A glutamate midway along a helical stretch, paired with a binder arginine in the starting model, marked the site studied here. The target was a DUF465 domain-containing protein from Desulfomicrobiaceae, or possibly one domain of it, and the binder was a nanobody.

Target sequence: MSTPNANASASNPDTTIVHLEREIAAFEHEQAQLLSRIRELRDAEAADSTLSHAAEIFALQQEKLRLDTEILFRRNKIRLLQSQWA

Starting nanobody: QVQLQESGGGLVQPGGSLRLSCAASGTNFSRRAMGWYRQAPGKERELVASITSAGSTIYAESVEGRFTISRDNVKNTLYLQMNSLKPEDTAMYYCRDIIYDSWGQGTQVTVSS

Here is the predicted structure of the unmutated complex.
């Protein structure tokens, strides 16, 4: 078992990339739950034409857009780090 | 960029198994976070499973315990082992380089009841 390198931030972008990858995975998992909830709400509207879940669907779509931004930011960081390693 | 080609889809009976493969060509596959996604007719594309460059995995709740994502960094290949298949798993399955947002063309999985 190797010990952690105390200078990882100065010399080892791999640990930073792995951390960012884990964050992206967590955000994508959260997005999947939001999309599943939106699907449930749309199915309820299709089953009963007198129902509207428009406000909740809109709020969930706004949260998805926020998560899209968090994911994109981290993708860009990883892409930059990987290009510096070439 | 990486080029991705899926294979291994097909028609199976409920309870059956399939193994999907995704051949990656291009730059260093071992450093790429990869995922499998699926899209059924009339539905949005959804995450099925992902695997980081370090090998950490995440699964959609609907497939956990039945599907296993893995990678072979020598063969530059991503896999999805699908067991206990259900009609609800019927979809086009796509391989993705999560970071560079590259997609394969997909492979069809059909589970007939």
């Amino acid at each position: 078992m190797s010990t952690p390198n105390a200078n990882a931030s100065a010399s080892n972008p791999d640990t930073t990339i792995v951390h960012l990858e884990r964050e992206i995975a967590a955000f994508e998992h959260e997005q999947a739950q939001l999309l599943s909830r939106i699907r449930e709400l749309r199915d309820a509207e299709a089953a009963d034409s007198t129902l509207s879940h428009a406000a909740e669907i809109f709020a969930l779509q706004q949260e998805k857009l926020r998560l899209d931004t968090e994911i994109l930011f981290r993708r860009n960081k990883i892409r930059l780090l990987q290009s510096q390693w070439a | 960029q990486v080029q991705l080609q899926e294979s291994g889809g097909g028609l199976v009976q409920p309870g059956g198994s399939l193994r999907l493969s995704c051949a990656a060509s291009g730059t260093n596959f071992s450093r790429r976070a990869m995922g499998w996604y699926r899209q059924a007719p009339g539905k949005e594309r959804e995450l099925v499973a992902s695997i980081t460059s370090a090998g950490s995995t995440i699964y959609a709740e609907s497939v956990e315990g039945r599907f296993t994502i893995s990678r072979d960094n020598v063969k530059n290949t991503l896999y999805l082992q699908m067991n206990s298949l259900k009609p609800e798993d019927t979809a086009m399955y796509y391989c993705r380089d999560i970071i560079y947002d590259s997609w394969g063309q997909g492979t069809q999985v059909t589970v007939s009841s």

All structures and changes in binding came from a computational prediction of each variant's interface, not from measurement. Residues are numbered sequentially along each chain, not by an antibody scheme.

That glutamate, target E28, formed a salt bridge with binder R96 and a hydrogen bond with framework Y37. Along the same stretch, binder A33, T52 and S53 gathered around target E21, while binder I58 rested on A25 and H29. CDR3 residues I98, I99 and Y100 met a second, more basic helical stretch of the target, bearing R75, I78, R79 and Q82. Each step swapped one or more binder residues in the baseline, meaning the best design so far, and was judged against it.

The first step, R96Q in CDR3, ranked far lower than the starting design. The arginine had paired with target E28, though it also lay near the like charge of target R75. Glutamine removed both attraction and repulsion, and the variant could not be placed reliably on the target. The salt bridge probably outweighed the cost of the neighboring positive charge.

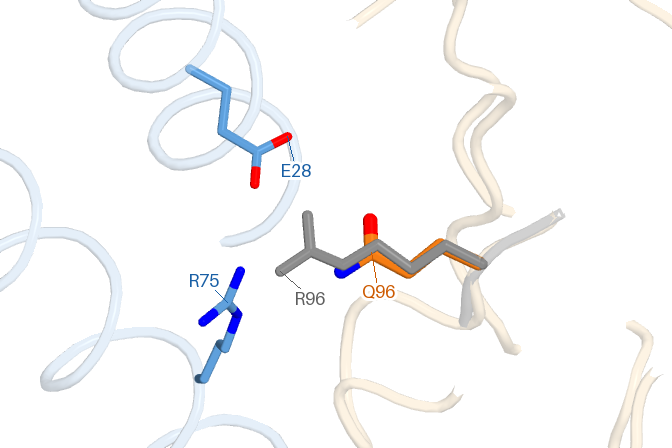
R96Q beside target E28 and R75, with the old side chain in gray, the new one in orange and target residues in blue. These views use one predicted model apiece and draw its polar contacts as dashes; only those that persist from model to model count as bonds in the text.

T52K/I98W was computed to be strongly unfavorable. In CDR2, T52 had leaned against target E21, and in CDR3 the backbone of I98 had hydrogen-bonded to target R75. Lysine near a glutamate looks attractive on paper, but both swaps added bulk, and no dependable complex emerged. Either could have been responsible.

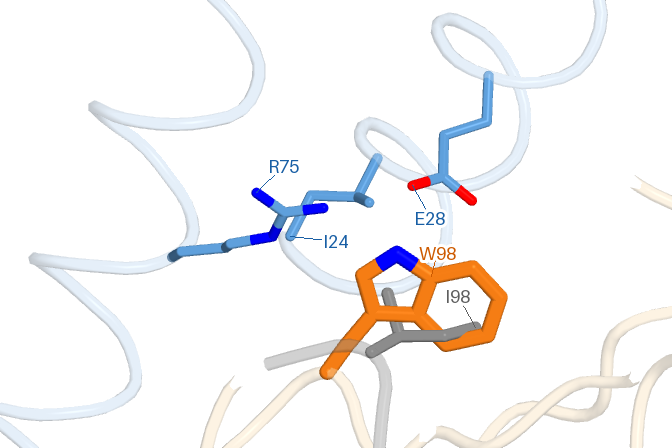
The I98W swap with target I24, E28 and R75.

The pair A54L/I99L ranked much worse. Binder A54 had only grazed target V18 and E21, whereas I99 had sat against target I78 and made a backbone hydrogen bond to R79. Leucine enlarged the first side chain and moved the branch point of the second. With the binding geometry left uncertain, the two effects could not be separated.

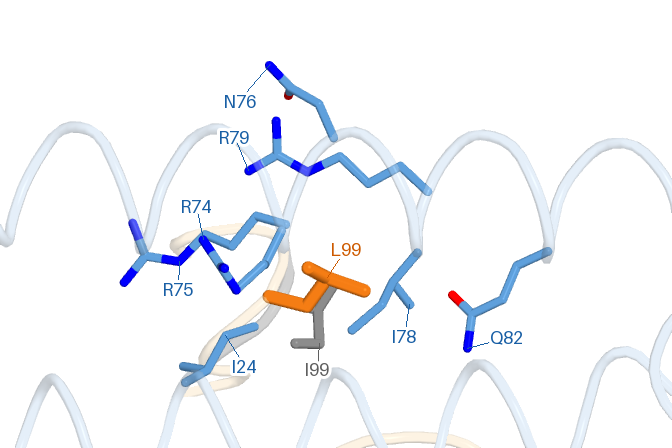
I99L among target residues including R75, I78, R79 and Q82.

I99W, made alone, ranked far below the baseline. Isoleucine had supplied a compact nonpolar contact with target I78, right beside its backbone bond to R79. The variant had no trustworthy placement, but a reasonable inference is that the broad indole ring could not fit while the loop stayed within hydrogen-bonding reach.

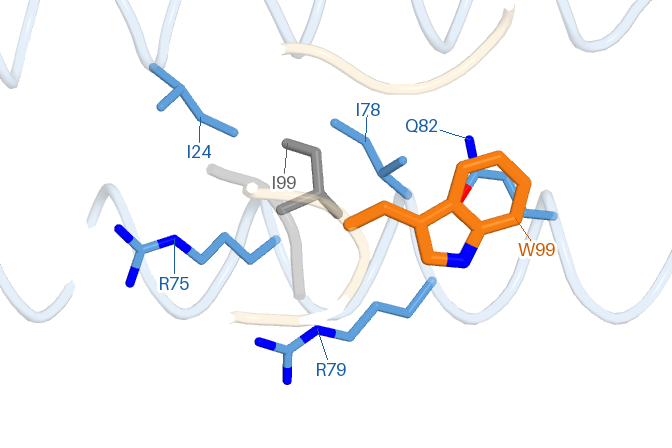
I99W with target I24, R75, I78, R79 and Q82.

A smaller ring at the same position, I99F, was also computed to be highly unfavorable. Phenylalanine kept the hydrophobic character that had suited target I78, yet the prediction settled on no clear arrangement. Side-chain shape apparently mattered here as well as hydrophobicity.

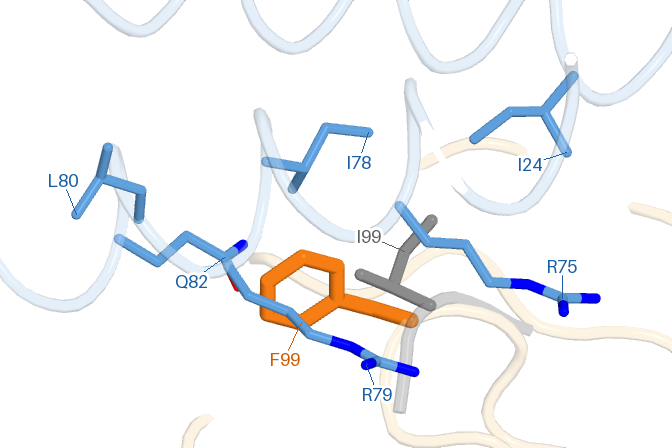
I99F and nearby target residues, including I24, I78 and R79.

In CDR2, S53A/I58S ranked far worse. S53 had hydrogen-bonded to target E21 through both backbone and hydroxyl, and I58 had covered target A25 and H29. The swaps removed that hydroxyl and much of the nonpolar cover. Either loss might explain why no convincing complex was found.

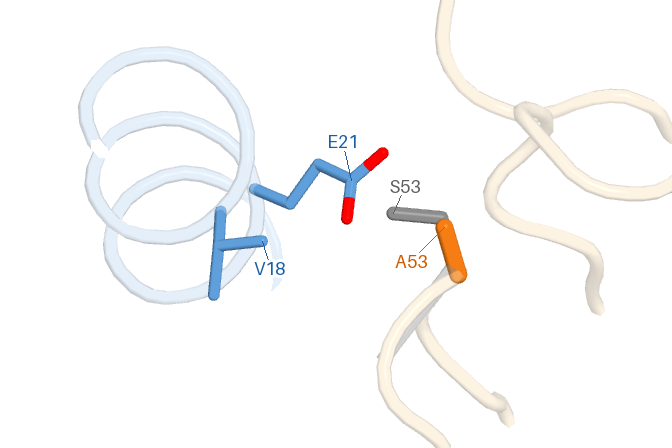
The S53A swap beside target V18 and E21.

Y59P, also in CDR2, ranked far higher and became the new baseline. The tyrosine had merely brushed target H29, and proline made no consistent target contact, but binder S56 gained a hydrogen bond to target R22. Proline restricts the backbone, so it may have held CDR2 in a more suitable shape. The contacts at position 59 did not themselves explain the gain.

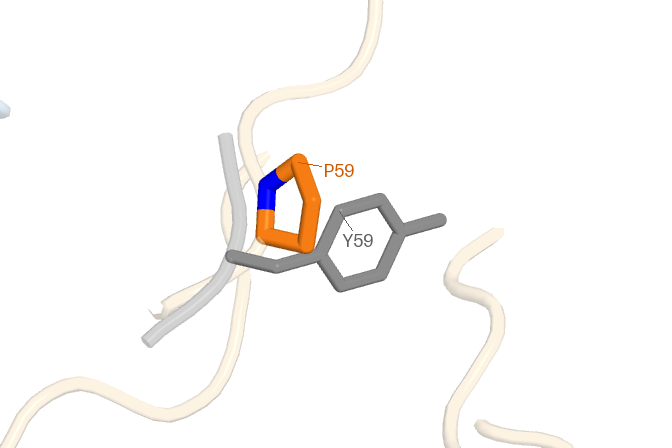
The Y59P swap in the nanobody, with no target residue near enough to be drawn.

With P59 carried forward, D101Y was computed to be very unfavorable. This CDR3 aspartate had made only marginal contact with target R79, yet replacing it left the nanobody without a well-defined position. Charges act over a distance, so a carboxylate near the target's arginines may have contributed more than its slight contact suggested. Tyrosine's bulk was another possible cause.

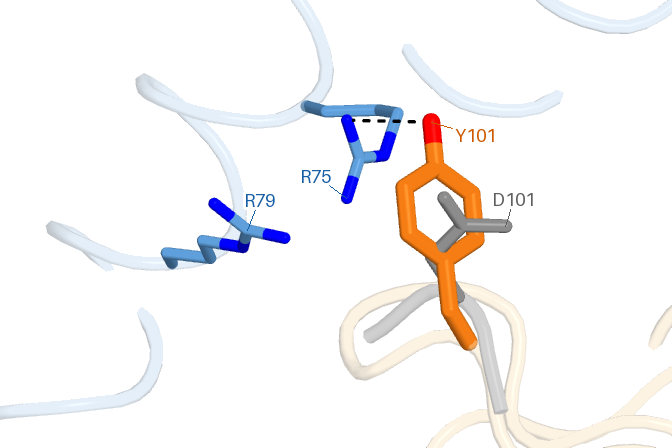
D101Y near target R75 and R79.

R31L/Y100G ranked much lower. In CDR1, R31 had bonded to target Q82 through its backbone, while Y100 had lain along target R79 and also hydrogen-bonded to Q82. Glycine removed that ring and probably loosened CDR3, and leucine removed a positive charge from CDR1. The resulting model was unreliable, and neither swap was tested alone.

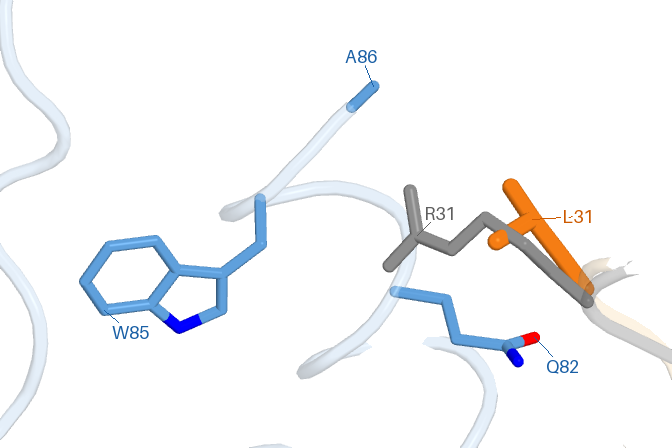
The R31L swap with target Q82, W85 and A86.

A33M in CDR1 was computed to be favorable and was kept. Alanine had reached only target E21, whereas methionine extended across E21, I24 and A25. Its long, flexible side chain seems to have covered nonpolar helix surface that a methyl group could not reach. Binder I99 also gained a backbone hydrogen bond to target R75 and closer contact with R79.

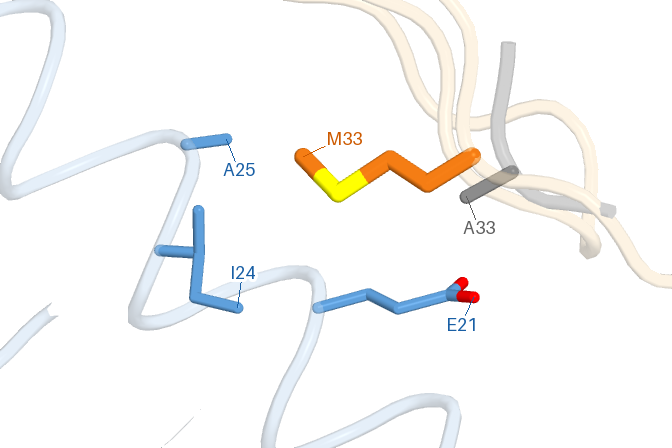
A33M beside target E21, I24 and A25.

On the baseline holding M33 and P59, I99D/Y100K ranked far worse. I99 had nestled among target R75, I78 and R79, with backbone bonds to the arginines, and Y100 had engaged R79 and Q82. Aspartate might seem to suit this basic patch, but it gave up nonpolar contact, while lysine replaced a ring with a potentially repulsive charge. No credible structure was available to distinguish these explanations.

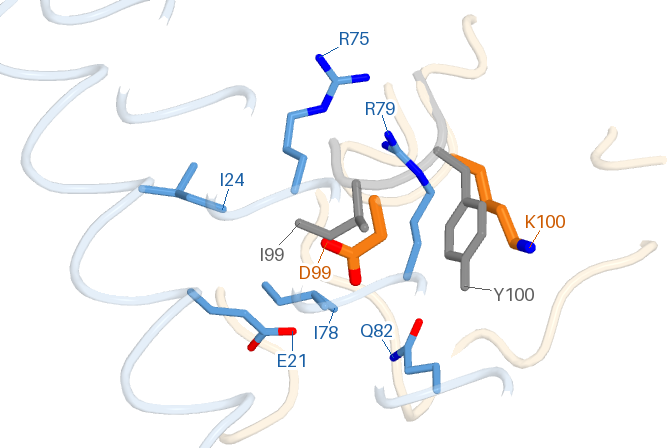
I99D/Y100K with target residues including R75, I78, R79 and Q82.

I99F was then repeated on this baseline and again ranked far lower. Isoleucine's close fit against target R75, I78 and R79 gave way to an uncertain placement. The changes in CDR1 and CDR2 had evidently not made a ring acceptable here.

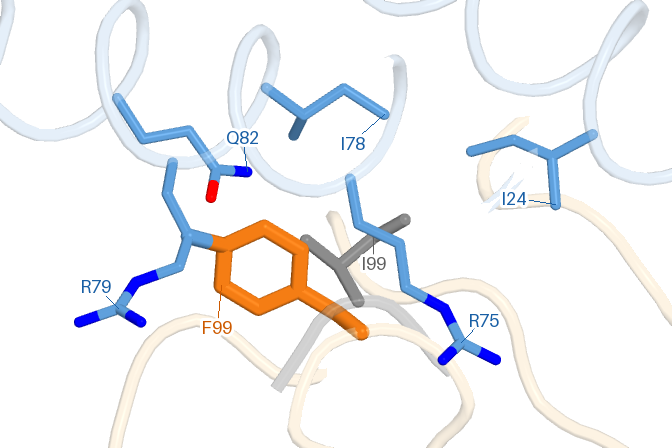
I99F alongside target I24, R75, I78, R79 and Q82.

Together, S56T/I98W were computed to be strongly unfavorable. Binder S56 had hydrogen-bonded to target R22, and the I98 backbone to target R75, but the variant's contacts could not be read with confidence. Because I98W had also appeared in an earlier low-ranking pair, suspicion fell on the tryptophan.

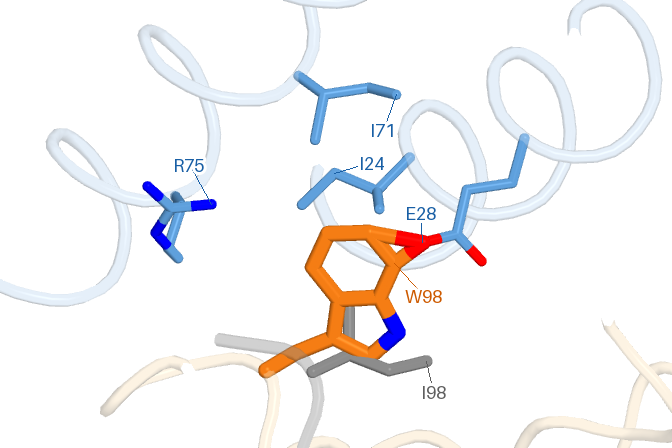
The I98W swap with target I24, E28, I71 and R75.

S56T by itself ranked about the same as the baseline, which kept its serine. The hydrogen bond to target R22 faded to a glancing contact at no evident cost, so that bond was probably dispensable. This control also pointed to I98W as the main liability in the preceding step, perhaps because its bulk disturbed the backbone's approach to target R75.

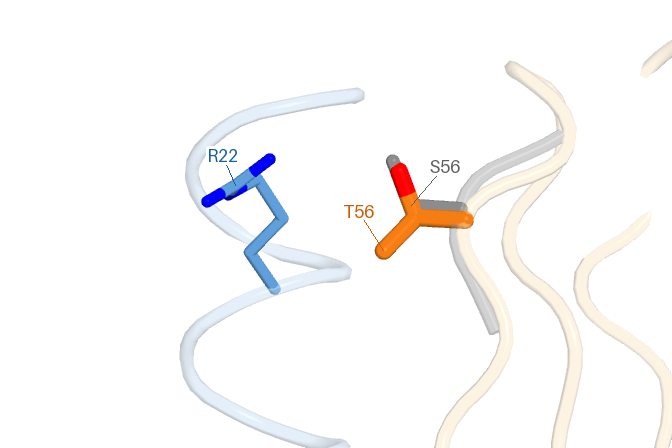
S56T beside target R22.

The swap M33I ranked much worse. Methionine had stretched over target E21, I24 and A25, whereas isoleucine yielded no reliable binding mode. Since even alanine had supported a complex, shorter reach was an unlikely explanation on its own. More plausibly, branching next to the backbone crowded a space that admitted either a methyl group or a slender chain.

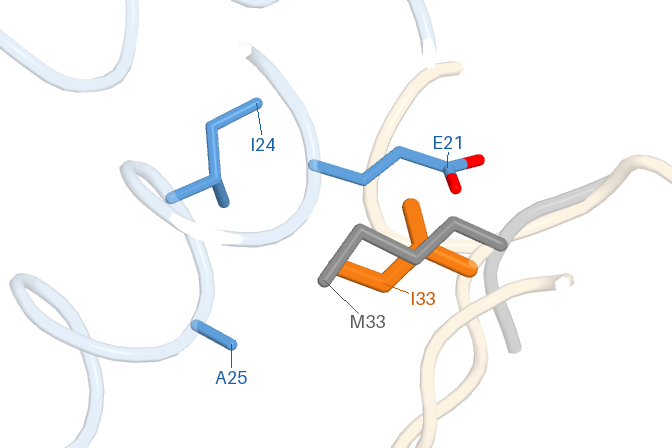
M33I with target E21, I24 and A25.

S50T/Y100W ranked higher, and both swaps were kept. In CDR2, S50 had hardly reached target A25, whereas T50 hydrogen-bonded to target H29. W100 preserved tyrosine's roles, lying against target R79 and bonding to Q82. Framework L47 gained contact with target H29 and A32, and the binder's I58 backbone gained a hydrogen bond to H29, although I58 lost its packing against target A25 and I99 its packing against R79. The new contacts suggested a better fit around H29, but neither swap could be credited alone.

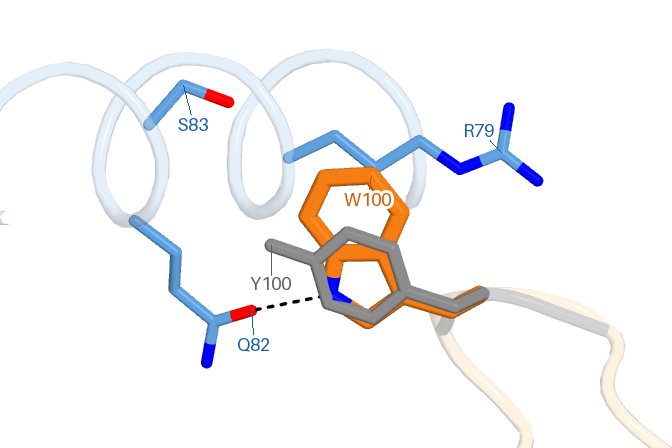
The Y100W swap with target R79, Q82 and S83.

The best design overall carried A33M/S50T/Y59P/Y100W. It ranked far better than the start, and its interface was predicted with confidence.

Final nanobody: QVQLQESGGGLVQPGGSLRLSCAASGTNFSRRMMGWYRQAPGKERELVATITSAGSTIPAESVEGRFTISRDNVKNTLYLQMNSLKPEDTAMYYCRDIIWDSWGQGTQVTVSS

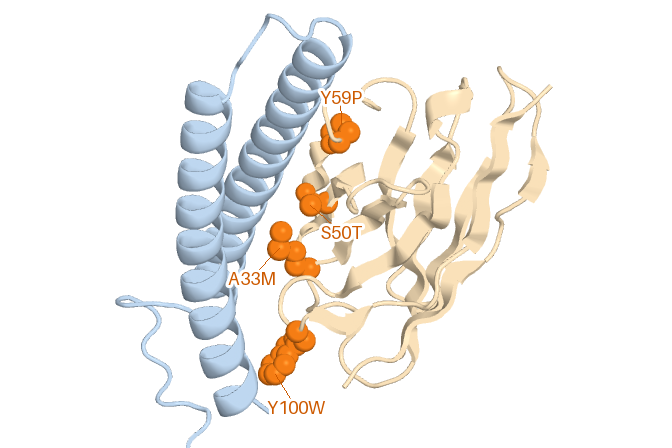
The whole final complex, with the target in pale blue, the nanobody in pale orange and side chains that differ from the start as orange spheres.

Along the target stretch from E21 to A32, the predictions favored polar partners for the glutamates and close packing around them. Binder R96 supplied a positive charge for target E28, while small T52 and S53 met E21. A long, unbranched methionine at binder position 33 covered target I24 and A25, and binder L47, T50 and I58 surrounded target H29 with nonpolar surface and hydrogen bonds. Proline was favored at binder position 59, probably for its effect on the backbone.

Along the basic stretch, the predictions favored isoleucines at binder positions 98 and 99, with the loop backbone bonded to target R75 and R79, followed by an aromatic side chain at 100 able to hydrogen-bond to Q82. In the final model, binder D101 formed a salt bridge with target R75, and binder R31 formed another with target D14. The predictions argued against neutralizing R96, replacing D101 with tyrosine, branching near the backbone at 33, and placing aromatic rings at 99 or, probably, at 98.